Side-chain changes in an antibody Fv against YqkB

A loop proline, ringed by aromatic and aliphatic side chains from the antibody's light chain, is the landmark of this site on YqkB, an uncharacterized protein from Bacillus subtilis. All structures and outcomes here are computed, and none has been confirmed by experiment.

Target sequence: MNIHVTDAAKQALQQAFDANPGKKAQLRYDAEGCGCAVSGVPTIWLAEELTGQCEQLETNGIPLYIQSSQKVFFDDQMTIDYNEKAKTLALKSPAEMLSPRMSILVK

Starting design: VH: QVQLVQSGAEVKKPGASVKVSCKASGYTGINYFVNWMRQAPGQGLEWMGWILLIDGATTYADKFQGRVTFTLDTSISTAYMELSRLRSDDTAVYYCARSSIASLGRFRYWGQGTLVTVSS VL: DVVMTQSPLSLPVTLGQPASISCRSSQSLLASNGMNLVHWYLQKPGQSPQLLIYLAEFRDSGVPDRFSGSGSGTDFTLKISRVEAEDVGVYYCMQNYQLPFTFGQGTKLEIK

Predicted complex (target, then binder):
Amino acid sequence: MNIHVTDAAKQALQQAFDANPGKKAQLRYDAEGCGCAVSGVPTIWLAEELTGQCEQLETNGIPLYIQSSQKVFFDDQMTIDYNEKAKTLALKSPAEMLSPRMSILVK
Amino acid sequence: QVQLVQSGAEVKKPGASVKVSCKASGYTGINYFVNWMRQAPGQGLEWMGWILLIDGATTYADKFQGRVTFTLDTSISTAYMELSRLRSDDTAVYYCARSSIASLGRFRYWGQGTLVTVSS
Amino acid sequence: DVVMTQSPLSLPVTLGQPASISCRSSQSLLASNGMNLVHWYLQKPGQSPQLLIYLAEFRDSGVPDRFSGSGSGTDFTLKISRVEAEDVGVYYCMQNYQLPFTFGQGTKLEIK
């Protein structure tokens, strides 16, 4: 699983790291709803501790983790971009926008 | 670009079966659903179910349970929908559509459709 | 099953004028993460459906900005600020909040 982080997204993530020293970034898919529906959104969590079995993602210089069990929700190639109008991150695949508004949540 | 190309139109008699193919090209990814919809002439769209690429798990809408089967041949990037015991009211255009798990069933990429005509 | 009810079912519009299509669901489609799990498609004559608006409010790539979506919970609206000839076709809302995924009946937009 490879994630390219654009320069603008790197700046936003670095600002979040600088404001939260000692915390680690984790890509998550927060699935909600009953077992008969698949609903949820990609999110970046900043937390002092990683939960579950986490692995480090291949990125272009941003330290980012994922729980191994969550990899099925994502593509094998993705881009983290920054939406300048919304002032938020976005998550894309080569095929489509995965999340047009991806929050950074401090835990 | 993702492109979905379906097999050609078919004419069937009541009681027969039909198998429609849906071949993907371009970036395919590893974690997506192939959804099947149909549209009877002059009518709206109806979701029939989906198949998940990673493990072949299927979900069928209750209306089609027992008559429809979805399969995959990943070696040729092709999904199949087979509908058995055809009736005249199964006459429709059948569509495949792809969705990522994270995009949650919004259908950006559709096949061109396959007309299945069921007549005596 | 979630019932999606569109109105109007037929929408004749003068070229260049605004159009508005309503979609109402039989239950809330607002997920706890704040996203409304409703999408809008246009099926032009003789074509496959194409995605216009996803998650109630976001335009798909390449969709003109004269198209907008709004609403929350059970009431959703697709608006076209100025109808063009290429906008002719049938508009469908769809929910993916729960299985089975369901579509509205469709709204046929025509130039009068």

Numbering runs sequentially along each chain, and binder residues are marked heavy or light. Each variant is made from, and compared with, the working design, meaning the best one so far.

1. Light Q98Y, in CDR-L3, seems not to matter for predicted binding. The glutamine only grazes target A37, and the tyrosine only grazes target V38, so the ring appears to find little to rest on. Some packing is added elsewhere, including heavy F33 against target G35, but the starting design stays in place.

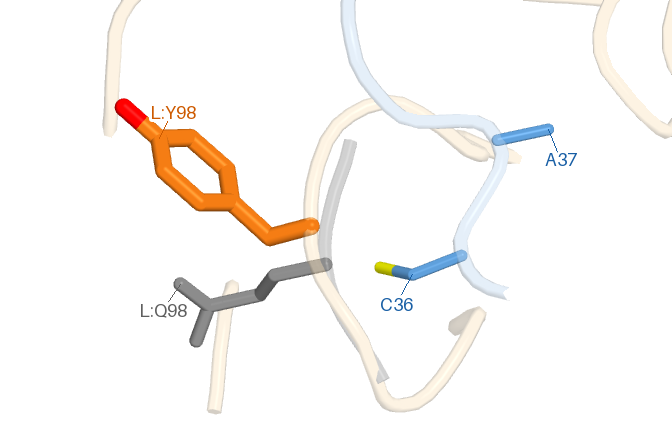
Light Q98Y near target C36 and A37, with the old side chain in gray, the new one in orange and target residues in blue. These views use one predicted model apiece and draw its polar contacts as dashes; a bond that most other predictions lack is treated as absent in the text.

2. Predicted affinity after heavy N31V and light E57W stands far below that of the working design. Heavy N31, in CDR-H1, lies against target V72 and hydrogen-bonds to the backbone of target F74, while light E57, in CDR-L2, hardly reaches target R101. The variant cannot be placed reliably on the target. A valine side chain cannot make the asparagine's hydrogen bond, but either mutation could be responsible, and both are dropped.

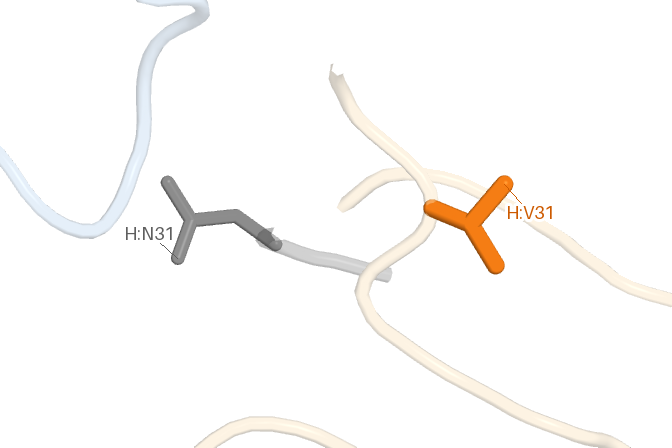
Heavy N31V, with the old binder laid onto the new pose and no target residue close enough to draw.

3. With heavy S100K and light N96I, the Fv is predicted to bind more weakly than the working design. In CDR-H3, the serine's hydrogen bond to target E96 gives way to a lysine salt bridge with target D75. In CDR-L3, the isoleucine loses a faint contact with target V38. The pose shifts, and heavy A102 leaves target L98. A new salt bridge evidently does not guarantee a gain, and neither mutation is kept.

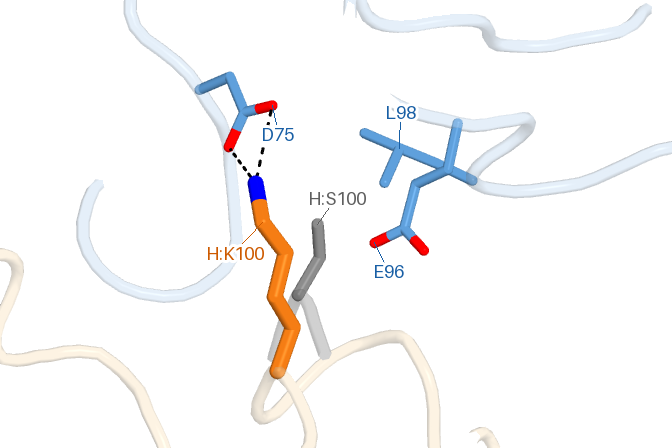
Heavy S100K with target D75, E96 and L98.

4. Light E57Y appears inconsequential for predicted binding. In this design the glutamate merely brushes target R101, and the tyrosine holds no lasting contact, so there is probably little to lose. Light F58 picks up packing against target R101, and the working design is unchanged.

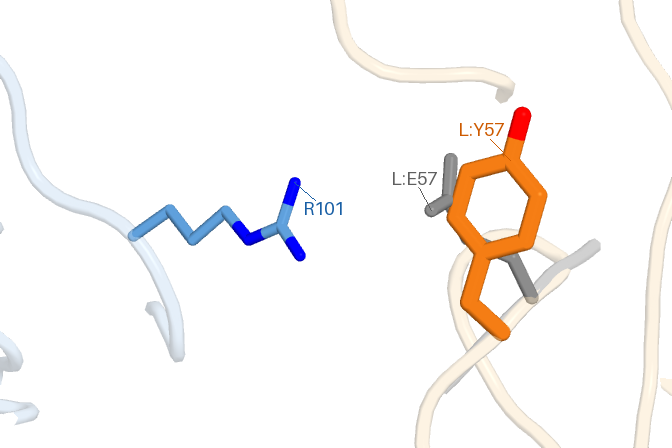
Light E57Y beside target R101.

5. Heavy I101V, in CDR-H3, seems to make little difference to modelled binding. Both side chains rest on target F73, and the valine's backbone also hydrogen-bonds to target Y29. A branched hydrophobic residue of either size apparently suits the phenylalanine ring. Isoleucine stays.

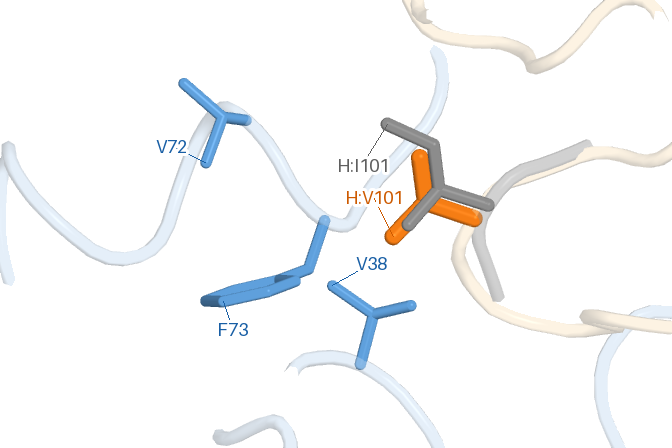
Heavy I101V among target V38, V72 and F73.

6. Computed affinity after light F58E, in CDR-L2, stands about level with that of the working design. The phenylalanine covers target P100, whereas the glutamate finds no stable partner. Light M35 moves onto that proline and light S32 gains hydrogen bonds to the backbone of target C34 and G35, which may offset the loss. The mutation is not kept.

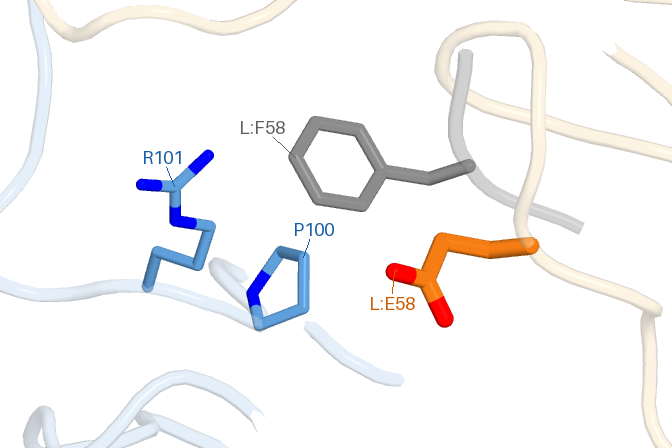
Light F58E beside target P100 and R101.

7. With heavy S100H, the Fv is predicted to bind far more strongly than the working design. The serine hydrogen-bonds to target E96, while the histidine hydrogen-bonds to target D75 and lies against target L98. Its ring has polar edges and a flat face, which plausibly lets it serve an acidic and a hydrophobic neighbour at once. Heavy N31 also gains a hydrogen bond to target D75, and both it and heavy I54 settle against target F73. This variant becomes the working design.

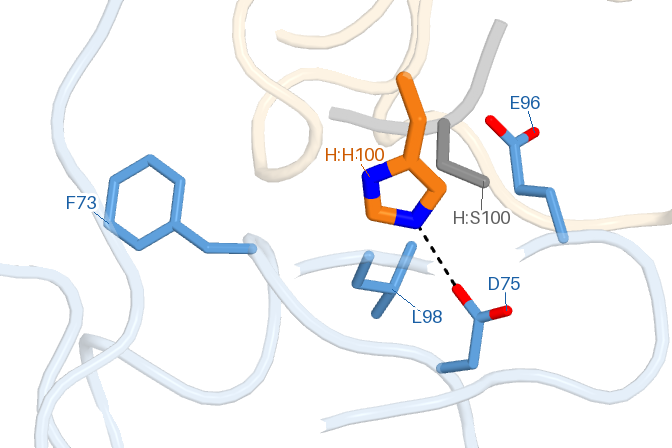
Heavy S100H with target F73, D75, E96 and L98.

8. Light E57T appears highly detrimental to predicted binding. In the new working design, light E57 forms a salt bridge with target R101. Threonine, shorter and uncharged, keeps no steady hold on the target, and the pose shifts, taking heavy Y27 off target D75. The position probably tolerates tyrosine in variant 4 because that background has no such bridge to lose. Glutamate stays.

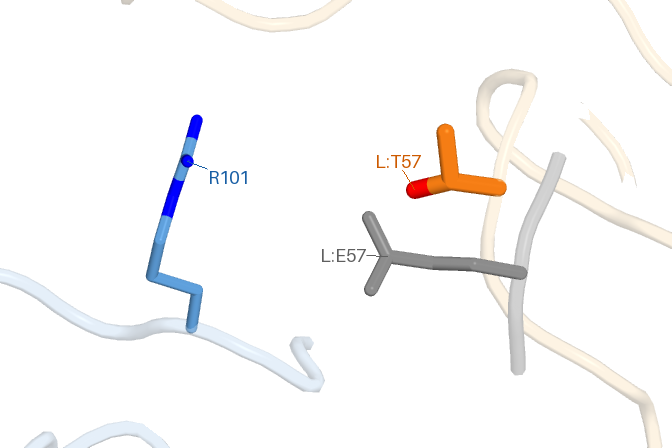
Light E57T beside target R101.

9. Light E57Q seems to hurt modelled binding severely. Glutamine is nearly the same size as glutamate, yet the salt bridge dwindles to a glancing contact with target R101. The pose again moves, and heavy N31 and I54 lose their packing against target F73. This close comparison suggests that the negative charge is what counts, and the mutation is set aside.

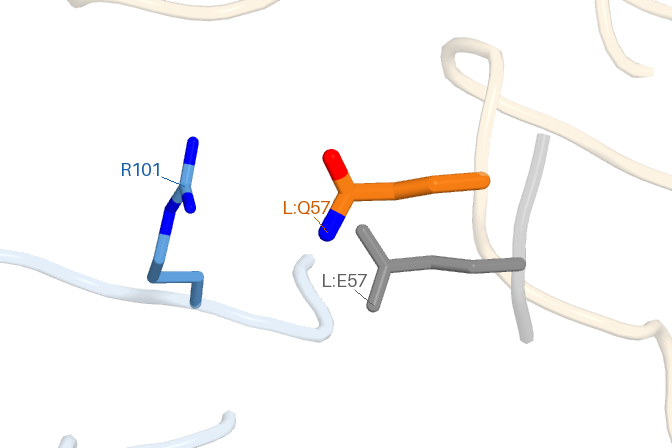
Light E57Q next to target R101.

10. Expected affinity after light L55V, in CDR-L2, stands roughly level with that of the working design. The leucine touches target P100, and the shorter valine no longer does so consistently. Other light-chain residues surround the proline, which may make this contact dispensable. Leucine is retained.

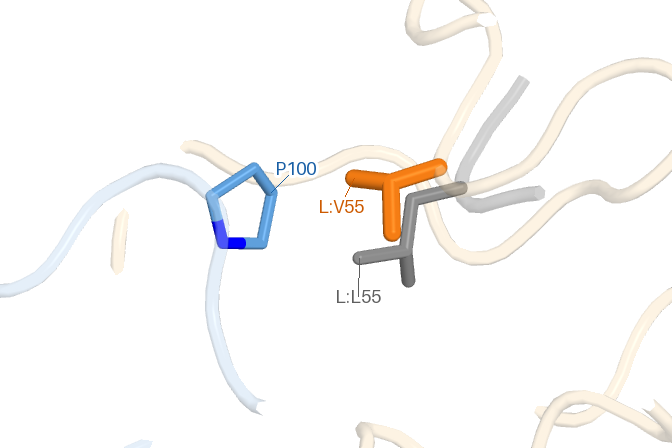
Light L55V beside target P100.

11. With light M35F and light Y97F, the Fv is predicted to bind slightly more strongly than the working design. Light F35, in CDR-L1, lies against target P100 and R101, as the methionine does. Light F97, in CDR-L3, keeps the tyrosine's packing against target C36 and its backbone hydrogen bond with target A37, and also reaches target G35. Nonpolar rings may fit these loop surfaces a little better, though neither mutation can be credited alone. Both are carried forward.

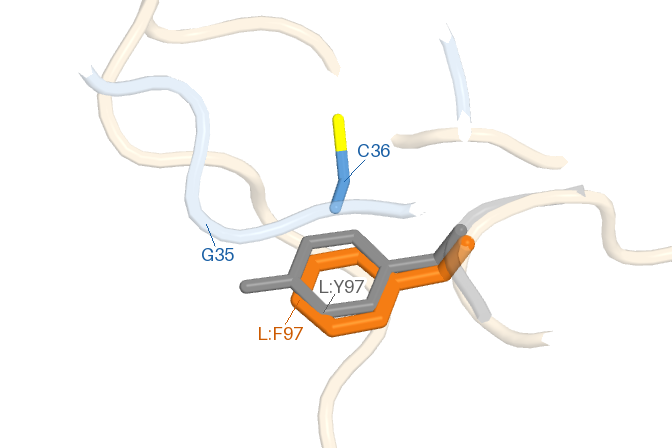
Light Y97F against target G35 and C36.

12. Light Y54F, a framework mutation, appears to have little consequence for computed binding. Either ring sits against target M97 and P100, so the hydroxyl probably contributes little. The working design keeps its tyrosine.

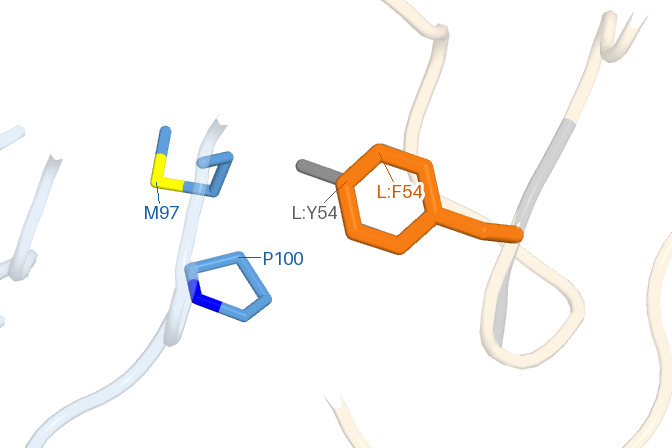
Light Y54F against target M97 and P100.

13. Heavy S103T, in CDR-H3, seems to hurt predicted binding. The serine skims target E96, M97 and L98, while the threonine settles against target L98. Meanwhile, heavy R98 loses its salt bridge with target E96, and heavy I101 loses its backbone hydrogen bond to target Y29. The added methyl group may nudge the loop away from these partners, and serine stays.

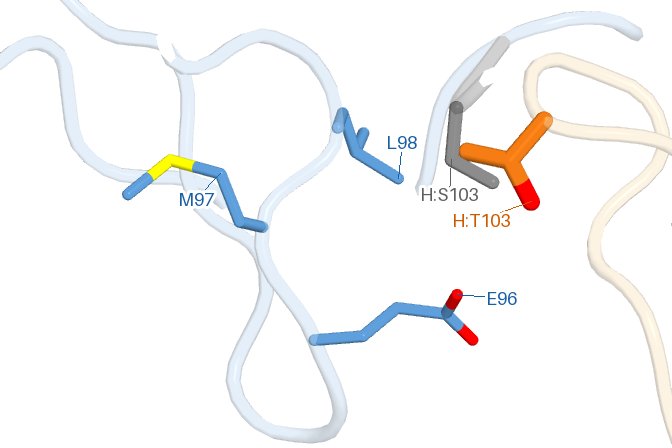
Heavy S103T alongside target E96, M97 and L98.

14. Modelled affinity after heavy L104Q and heavy R108N, both in CDR-H3, stands about level with that of the working design. The leucine contacts target V38 and V41, whereas the glutamine keeps the latter and hydrogen-bonds to the backbone of target G40. The arginine bonds to the backbone of target A95 and leans on target E96, whereas the asparagine hydrogen-bonds to that glutamate. These exchanges may roughly cancel, and neither is adopted.

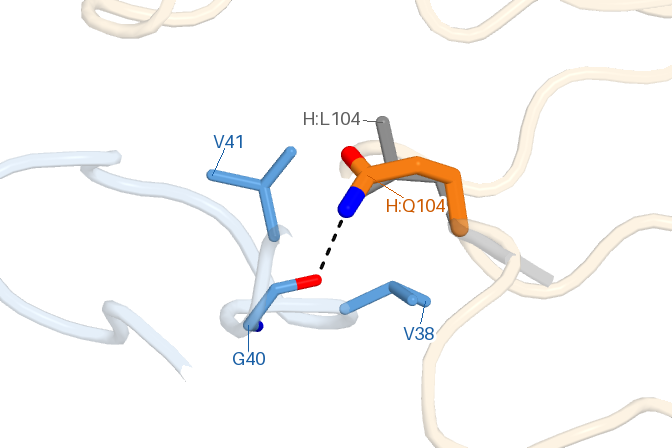
Heavy L104Q with target V38, G40 and V41.

15. With heavy R108H and light S32G, the Fv is expected to bind about as strongly as the working design. The histidine stays against target E96 but lacks the hydrogen bond to target A95. In CDR-L1, glycine gives up the serine's side-chain contacts yet pairs backbone to backbone with target G33 and C34. Main-chain bonding may be enough for this glycine-rich target loop. The working design is unchanged.

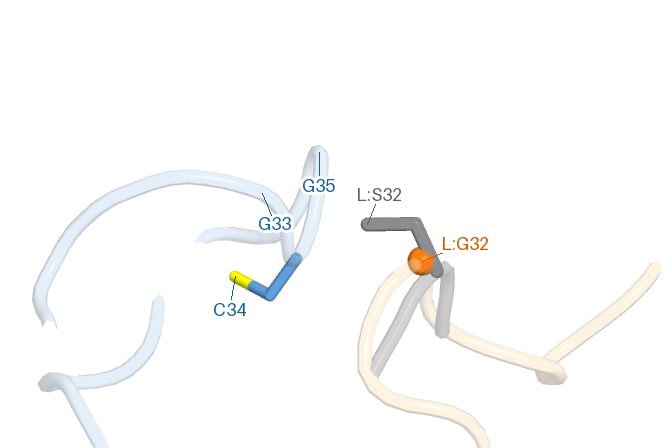
Light S32G beside target G33, C34 and G35.

16. Heavy H100T appears strongly detrimental to predicted binding. The histidine's hydrogen bond to target D75 disappears, and the threonine only grazes target E96 and L98. Heavy N31 also loses its contacts with target F73, F74 and D75. Like the original serine, threonine is probably too short to link target D75 and L98. Histidine remains.

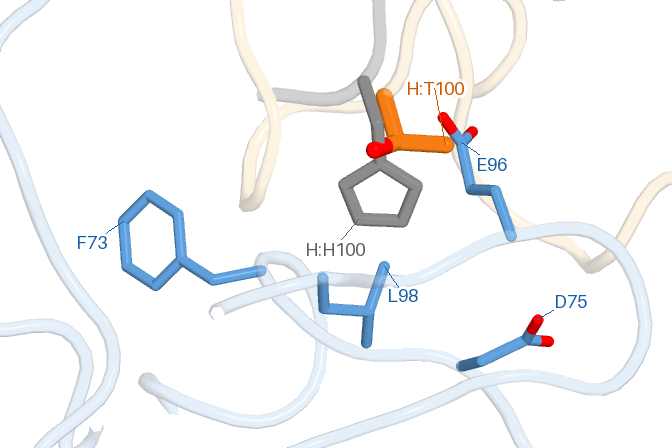
Heavy H100T with target F73, D75, E96 and L98.

17. Heavy A102M, in CDR-H3, seems to help modelled binding slightly. The alanine touches target Y29 and P42, and the methionine keeps these while extending to target F73, F74 and L98. A long, flexible, nonpolar side chain plausibly fills this aromatic-lined pocket better, although the gain is modest for so much new contact. The mutation joins the working design.

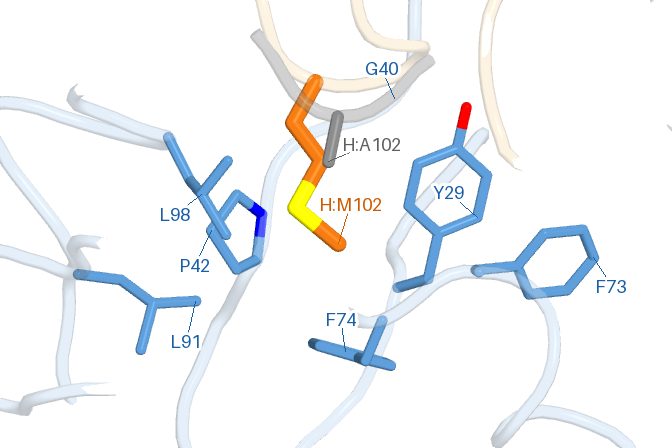
Heavy A102M among target Y29, P42, F73, F74 and L98.

18. Predicted affinity after heavy R108L stands about level with that of the working design. Leucine still rests against target E96 but forfeits the hydrogen bond to the backbone of target A95. Together with the asparagine and histidine variants, this suggests that the position does not need a positive charge. Arginine is retained.

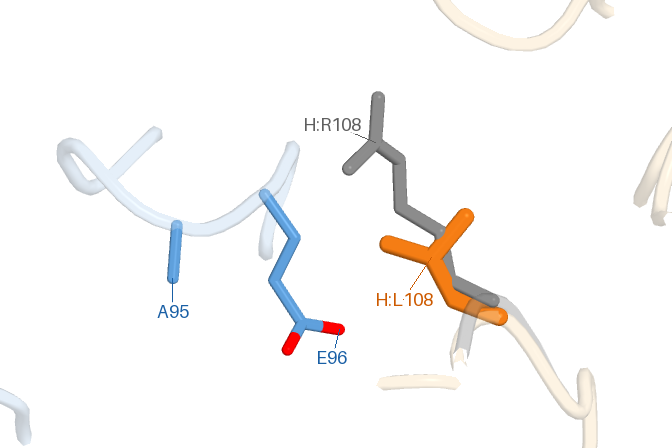
Heavy R108L beside target A95 and E96.

The best design overall is variant 17, which carries heavy S100H and A102M with light M35F and Y97F. Its predicted binding is far stronger than that of the starting design, and its interface is modelled with confidence.

Final design: VH: QVQLVQSGAEVKKPGASVKVSCKASGYTGINYFVNWMRQAPGQGLEWMGWILLIDGATTYADKFQGRVTFTLDTSISTAYMELSRLRSDDTAVYYCARSHIMSLGRFRYWGQGTLVTVSS VL: DVVMTQSPLSLPVTLGQPASISCRSSQSLLASNGFNLVHWYLQKPGQSPQLLIYLAEFRDSGVPDRFSGSGSGTDFTLKISRVEAEDVGVYYCMQNFQLPFTFGQGTKLEIK

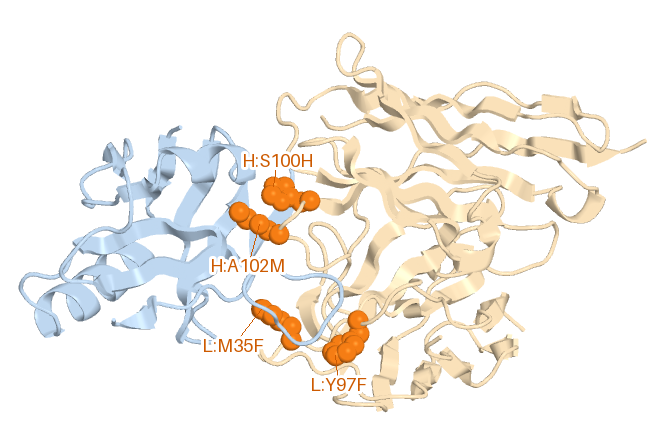
The whole final complex, with the target in pale blue, the binder in pale orange and the side chains that differ from the start as orange spheres.

Against this target, the predictions favor an interface centred on CDR-H3. Histidine is the best residue tried at heavy 100, where it bonds to target D75 while lying against target L98. Isoleucine or valine serves at heavy 101 against target F73, and methionine at heavy 102 has a slight edge over alanine in the neighbouring hydrophobic pocket. Heavy N31 bonds to target D75 and the adjacent backbone, and heavy R98 pairs with target E96, though no variant isolates either contribution.

On the light chain, the predictions favor a negatively charged glutamate at position 57, facing target R101, once heavy H100 is present. Phenylalanines at light 35 and 97, taken together, add a little against target P100 and the target's glycine- and cysteine-rich loop. Light 54, 55, 58 and 98 and heavy 108 tolerate the mutations tried, as do heavy 104 and light 32 within paired changes.

The changes to avoid are a short hydroxyl side chain at heavy 100, threonine in place of the smaller serine at heavy 103, and a neutral residue at light 57 where the salt bridge has formed. Heavy N31V with light E57W, and heavy S100K with light N96I, are disfavored as pairs. Added packing is predicted to pay only when the key polar contacts survive it.